# Side-chain chemistry of a minibinder interface

The target is the Activator of Hsp90 ATPase homolog 1-like protein from Chitinophagaceae.

Target sequence: MMLGLLSEMEEAVIEKSIGINAGPDRVWKVLTVPALMLQWMGEPEMKLEVVTQWKVGLPLVIRGVHHLLFENRGIVLAADPGRRLQYSQLSSLSRLEEEDSNYSVFEFLLTPDGTQTRLSLTIKGFPADTIYRHLAFYWNTTVLKIKQVAESEAADALV

Starting binder sequence: SISLSDEKKRRIIDKALRKLDNKNSKDAVRYAFLIAFFVFFDPDDDDGISDDEWDELLKLQESDNEGQLVALIKELVRRFKARLRRRRR

This is the structural model for those sequences.
Amino acid sequence: MMLGLLSEMEEAVIEKSIGINAGPDRVWKVLTVPALMLQWMGEPEMKLEVVTQWKVGLPLVIRGVHHLLFENRGIVLAADPGRRLQYSQLSSLSRLEEEDSNYSVFEFLLTPDGTQTRLSLTIKGFPADTIYRHLAFYWNTTVLKIKQVAESEAADALV
Amino acid sequence: SISLSDEKKRRIIDKALRKLDNKNSKDAVRYAFLIAFFVFFDPDDDDGISDDEWDELLKLQESDNEGQLVALIKELVRRFKARLRRRRR
Repeated sequence: MMLGLLSEMEEAVIEKSIGINAGPDRVWKVLTVPALMLQWMGEPEMKLEVVTQWKVGLPLVIRGVHHLLFENRGIVLAADPGRRLQYSQLSSLSRLEEEDSNYSVFEFLLTPDGTQTRLSLTIKGFPADTIYRHLAFYWNTTVLKIKQVAESEAADALV
Repeated sequence: SISLSDEKKRRIIDKALRKLDNKNSKDAVRYAFLIAFFVFFDPDDDDGISDDEWDELLKLQESDNEGQLVALIKELVRRFKARLRRRRR
């Protein structure tokens, strides 16, 4: 029966979960401080910039300024320090109109686990299958980079 | 937004391929795929990656077999570069 398959495609979700050997406040900084975000979002050659106040209702903009001229733009939906970060994003690379149905919604939940943190990421809203697959590929490794930055004292020295 | 010239795209891809040739690592793979994706992604022109290739790519990310992942990424990056030649006029 193909009905269940079609339903799954229309409700596609990316879910990642990873244990991080750092407290929730540390993980929060890694997710929200631009200099730390640049260490897991991409590589130095991409010359990424993060522009946000992390205030609900205000923009989050991530852009490449040299070789990769793109902007991922969206709105901060929740910013509860050490607990929950939620925002929307639409990339200029998609060339889709800035309509609500074209945005993906990212949610990071930080759950304390003793001295450690469980980071849970969900991504919903994929206007095209290629967007879903590229996000799935990117985030399969990116949560590991977030873990590495959060667990590293050297990451702070580069700030 | 400003698009990159085909010459700049080619130079970026060649740098990514050189990085993969010099180092078999997850970081080199991630850089090469991110660069190729951001430079060549076009939702109207299909990325040219089959469902089977996507399944293999995602499975290889979860393994420690960096050689097979590097080989597949090199093939995809070269395919993107070849599409640039065909669209050049």

All structures are predicted, and each effect comes from comparing computed interfaces rather than from measurement.

## Binder helices 2 and 3

The first candidate, W54->Q + Q61->D, makes predicted binding far weaker. In the starting binder, W54 lies against target R133, H134 and F137, while binder Q61 hydrogen-bonds to target N140 and the F137 backbone. The altered binder cannot be placed reliably, so its contacts are unknown, and neither substitution can be blamed alone.

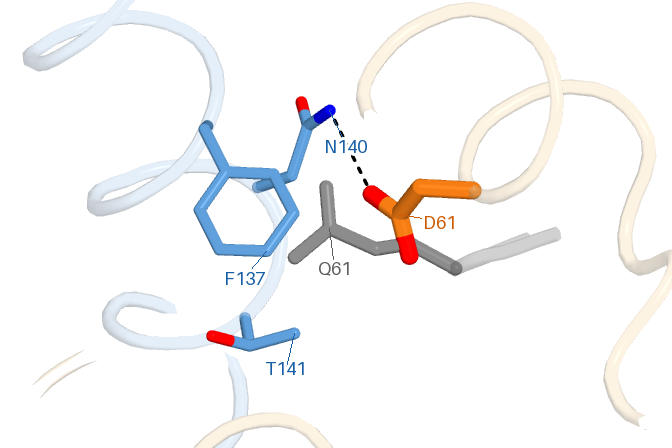
Q61->D beside target F137, N140 and T141, with the old side chain gray, the new one orange and target residues blue. These views use one predicted model apiece and draw its polar contacts as dashes; only those that persist from model to model count as bonds in the text.

R30->Q + L34->R leaves the modelled interaction essentially unchanged and is not retained. Binder position 30 gives up a salt bridge to target E43 and hydrogen bonds to target W40 and T142. Both new side chains reach target F137, and a salt bridge forms elsewhere, which may compensate.

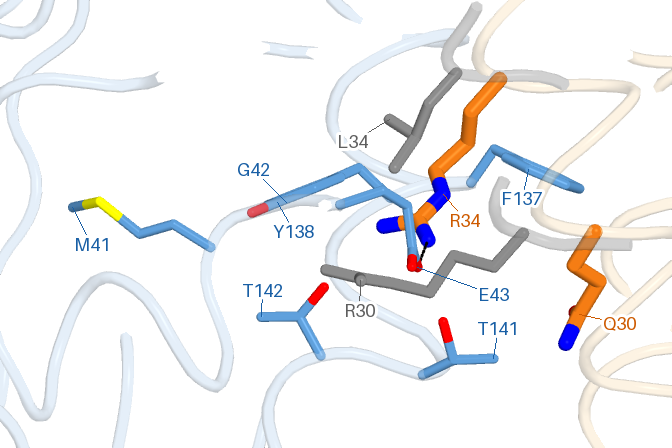
R30->Q + L34->R among target E43, F137, Y138, T141 and T142.

W54->N + L57->F greatly underperforms in silico. Both original side chains touch target F137, and again no dependable binding geometry emerges. Exchanging the broad tryptophan ring for a small amide is a plausible cause, although it is not tested separately.

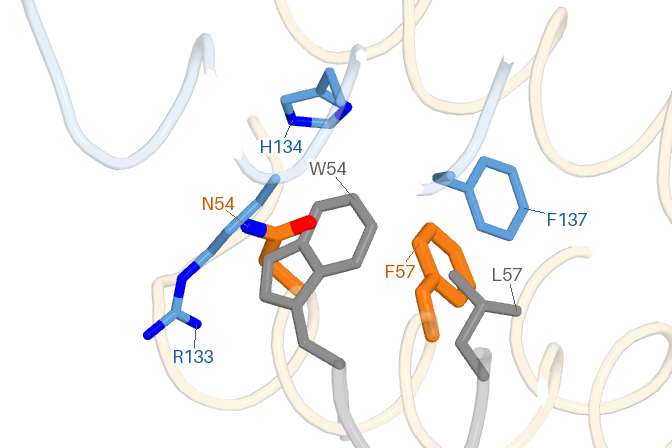
W54->N + L57->F near target R133, H134 and F137.

D27->N + I35->E + D46->I + L58->F is computed to be unfavorable. Binder N27 holds target K145 by a hydrogen bond in place of a salt bridge. The other substitutions add contacts, but some packing on target E45, M46 and L69 disappears, and no single cause stands out.

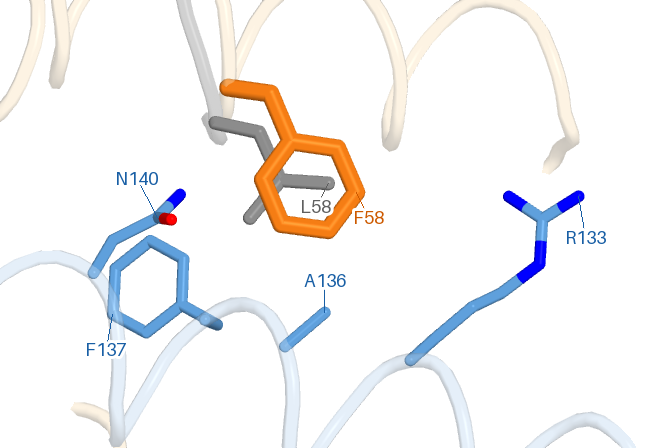
L58->F beside target R133, A136, F137 and N140.

With K26->P + F38->Y, the modelled interaction gets stronger, giving a new best design so far. Binder position 26 makes no lasting target contact in either form. The tyrosine keeps target M46 and L93 but leaves L68 and F70, while binder R30 gains a hydrogen bond to target T141. The benefit may therefore be indirect.

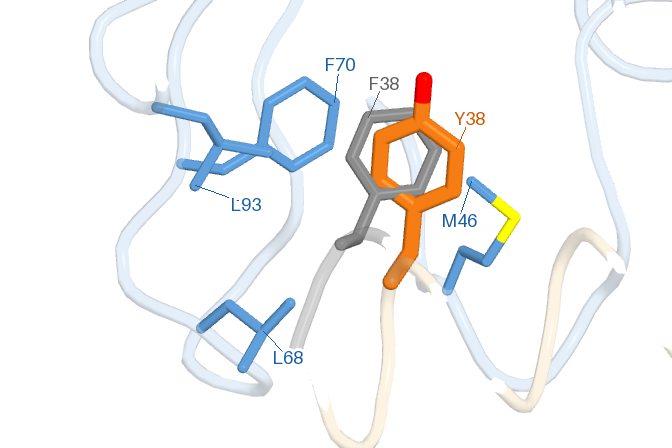
F38->Y among target M46, L68, F70 and L93.

On this background, P43->E + W54->T weakens predicted binding. The binder shifts, and its position 43 loses contact with target R95. Threonine retains only target R133, whereas tryptophan also covers H134 and F137, again suggesting that this surface suits a large ring.

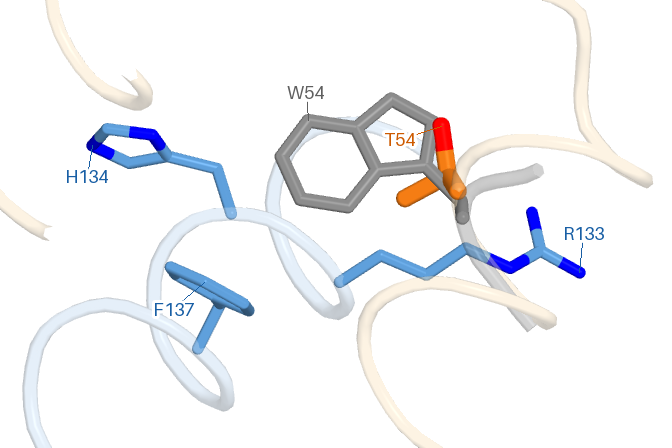
W54->T facing target R133, H134 and F137.

R30->W alone is computed to be strongly unfavorable. Arginine hydrogen-bonds to target T141, T142 and the W40 backbone, whereas tryptophan rests on target Y138. Since glutamine is tolerated here in an earlier pair, the cost may reflect the rigid bulk of the ring as well as the lost bonds.

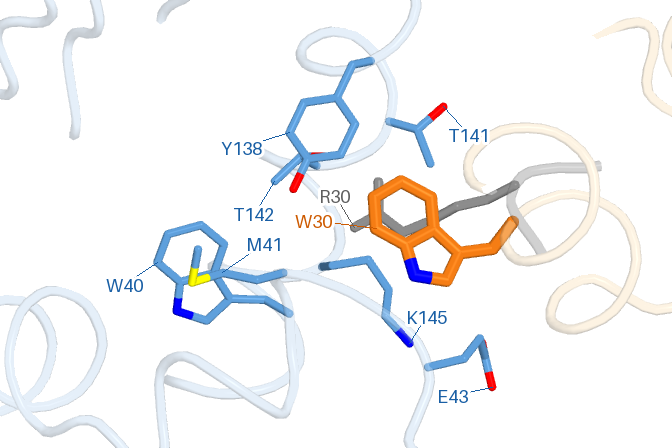
R30->W among target W40, Y138, T141 and T142.

L34->S outperforms the best design so far in silico and replaces it. Leucine touches target G42 and Y138; serine keeps the latter and hydrogen-bonds to target H134. The binder shifts, and its Y31 gains a hydrogen bond to the target G42 backbone. A small polar side chain may let the helix settle more comfortably.

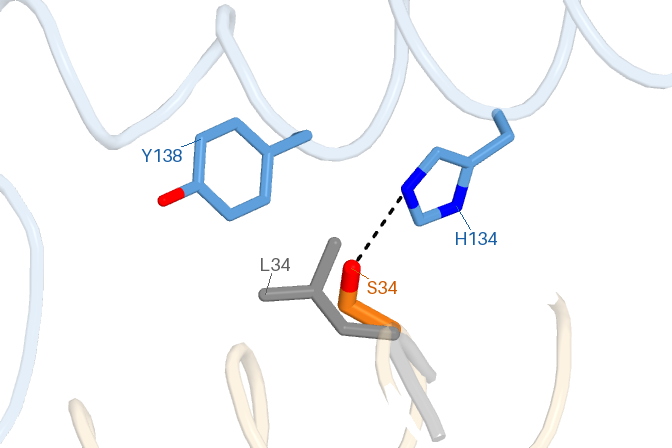
L34->S near target H134 and Y138, with the old binder superimposed on the new pose.

## The loop after binder helix 2 and the amino-terminal segment

After F41->M, predicted binding is much weaker. Phenylalanine nestles among target S94, L96, A128 and I131, with a backbone hydrogen bond to target R95. Methionine only grazes this region, suggesting that a flexible hydrophobic chain cannot reproduce the fit of the flat ring.

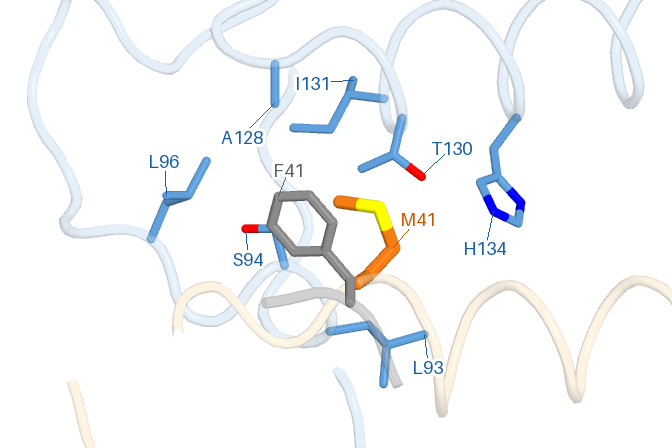
F41->M among target S94, L96, A128 and I131.

L4->I + R30->Q + F41->M + L69->I underperforms by a wide margin in silico. The binder moves, its position 30 loses hydrogen bonds to target T141 and T142, and the isoleucines make little or no contact. The methionine, already costly alone, probably accounts for part of the decline.

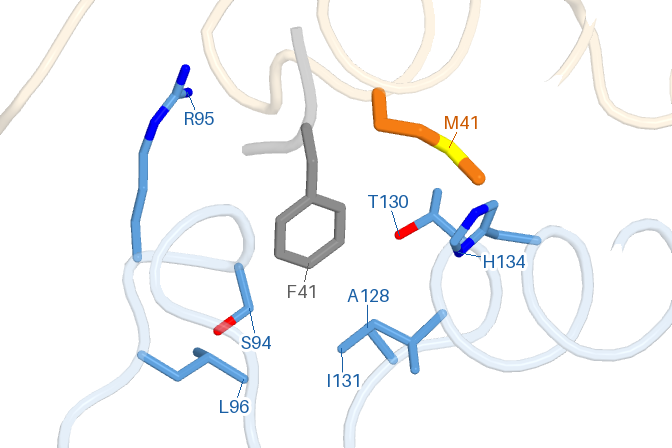
F41->M beside target S94, R95, L96, I131 and H134.

K8->W makes the modelled interaction far weaker. Lysine only brushes target H67 and L68, while tryptophan contacts target E45, M46 and H66 in a different binding arrangement. The added bulk may be incompatible with the previous fit, so new local contacts need not mean a better interface.

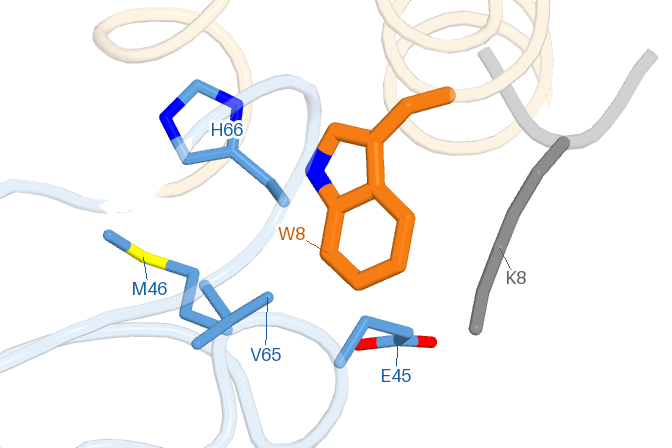
K8->W near target E45, M46 and H66, with the old binder overlaid on the new pose.

Predicted binding is weaker with L4->I + F33->S + F37->E + F41->H. The binder docks differently, with its E37 against target F137 and Y138 and its H41 against target H66 and H134. Both positions abandon target I131. Replacing several phenylalanines with polar residues probably removes surface that sets the binder's orientation.

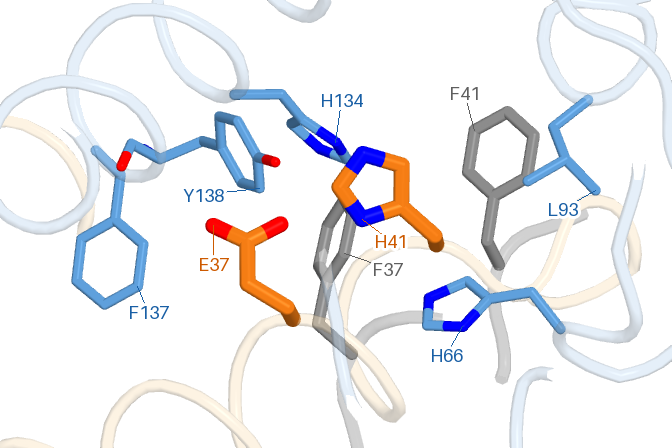
F41->H + F37->E near target H66, H134, F137 and Y138, with the old binder laid over the new pose.

## Binder helix 2 and its neighboring helices

S3->P + K15->E + L58->F + E66->N is computed to be favorable, and all four are carried forward. Binder F58 extends its contact from target F137 to A136, binder E15 stays against target H67, and the other two positions make no steady contact. Because L58->F also appears in an unfavorable candidate, it cannot be credited alone.

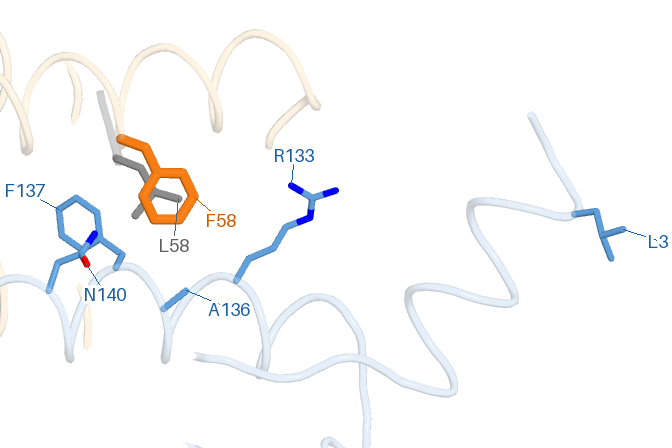
L58->F facing target R133, A136, F137 and N140.

With Y38->E + I73->R, the modelled interaction gets much weaker. Glutamate touches target H66 and L93 but lacks the tyrosine's contacts with target S94 and R95, and arginine loses the isoleucine's packing on target F137. Either new charge may be poorly suited to these largely nonpolar contacts.

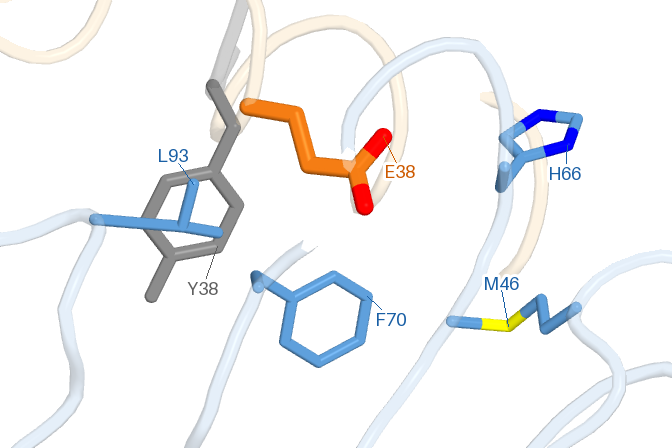
Y38->E near target M46, H66, F70 and L93, with the old binder superimposed on the new pose.

F37->Y sharply weakens predicted binding. Phenylalanine lies against target T130, I131 and H134. Tyrosine adds hydrogen bonds to target T130 but loses I131, and binder Y38 loses its backbone bond to target R95. Accommodating the hydroxyl apparently costs more than the new bonds return.

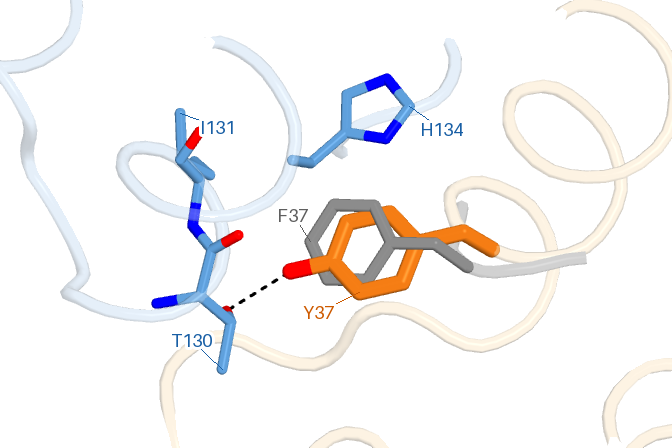
F37->Y beside target T130, I131 and H134.

E15->Q + F37->H is computed to be highly unfavorable. Glutamine scarcely reaches target H67, and histidine keeps only target H134 among the phenylalanine's partners. Every replacement tried at binder position 37 is more polar and loses target I131, which suggests a preference for a nonpolar ring.

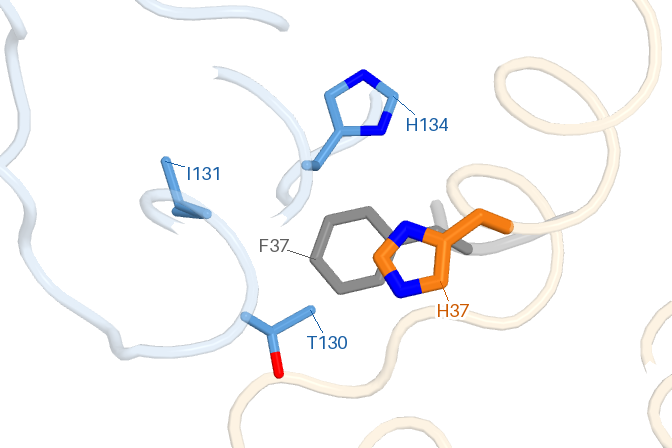
F37->H beside target T130, I131 and H134.

D27->N + Y31->L strengthens predicted binding and becomes the best design so far. Asparagine trades a salt bridge with target K145 for a hydrogen bond to target E43. Where tyrosine touches only target M46, leucine also reaches target G42, E43 and Y138 and makes a backbone hydrogen bond to target H66. Both closer packing and less negative charge near target E43 could contribute, although D27->N also occurs in an unfavorable combination.

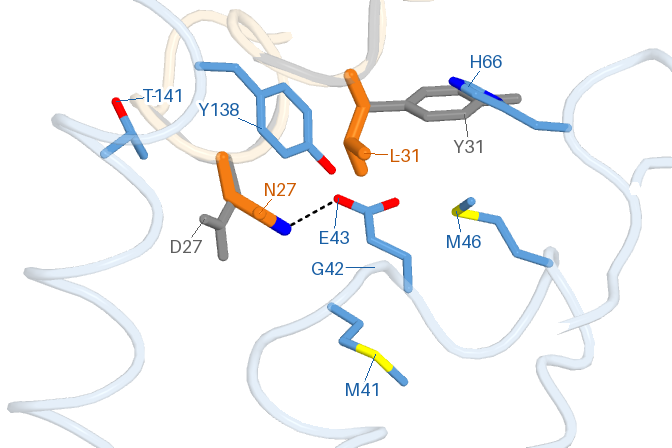
Y31->L + D27->N among target G42, E43, M46, H66 and Y138.

V39->F + I73->R underperforms severely in silico. Binder position 39 loses its backbone hydrogen bond to target R95, binder position 73 loses target F137, and neither finds a new partner. Both candidates containing I73->R fare very poorly, which implicates the arginine without isolating it.

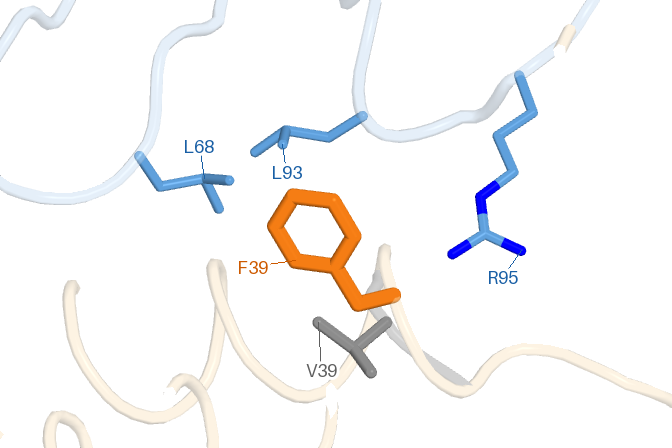
V39->F near target L68, L93 and R95.

## The interface as a whole

The best design overall combines S3->P + K15->E + K26->P + D27->N + Y31->L + L34->S + F38->Y + L58->F + E66->N. Its interface is modelled with confidence, and its predicted binding is far stronger than that of the starting design.

Final binder sequence: SIPLSDEKKRRIIDEALRKLDNKNSPNAVRLAFSIAFYVFFDPDDDDGISDDEWDELFKLQESDNNGQLVALIKELVRRFKARLRRRRR

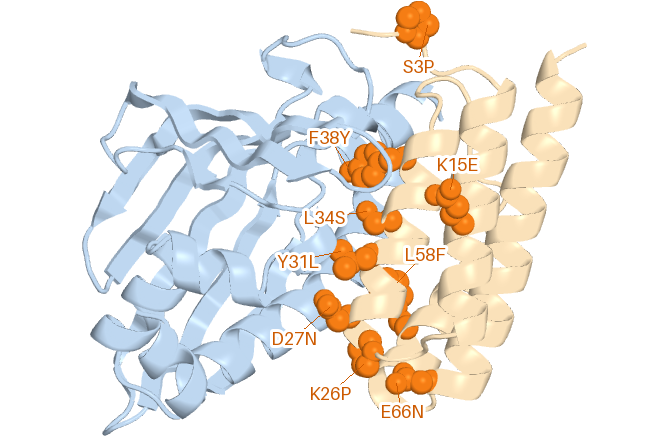
The final complex, with the target pale blue, the binder pale orange and side chains that differ from the start as orange spheres.

The predictions favor phenylalanine at binder positions 37 and 41, against the target surface around L96, I131 and H134. They also favor a small polar serine at binder position 34, and arginine over tryptophan at 30, where it hydrogen-bonds to target W40, Y138 and T142. Single substitutions support each of these preferences.

Combined substitutions give more tentative support to binder L31 against target M46 and Y138, and binder Y38 against target L93. The same holds for binder W54, F58, Q61 and I73, which supply aromatic rings, a hydrogen-bonding amide and an aliphatic contact along the target helix carrying F137.

The predictions disfavor tryptophan at binder positions 8 and 30, more polar rings at 37 and methionine at 41. With less certainty, they also disfavor smaller polar residues at binder position 54 and charges at 38, 61 or 73. Added contacts appear to be of little value when they displace the existing aromatic packing.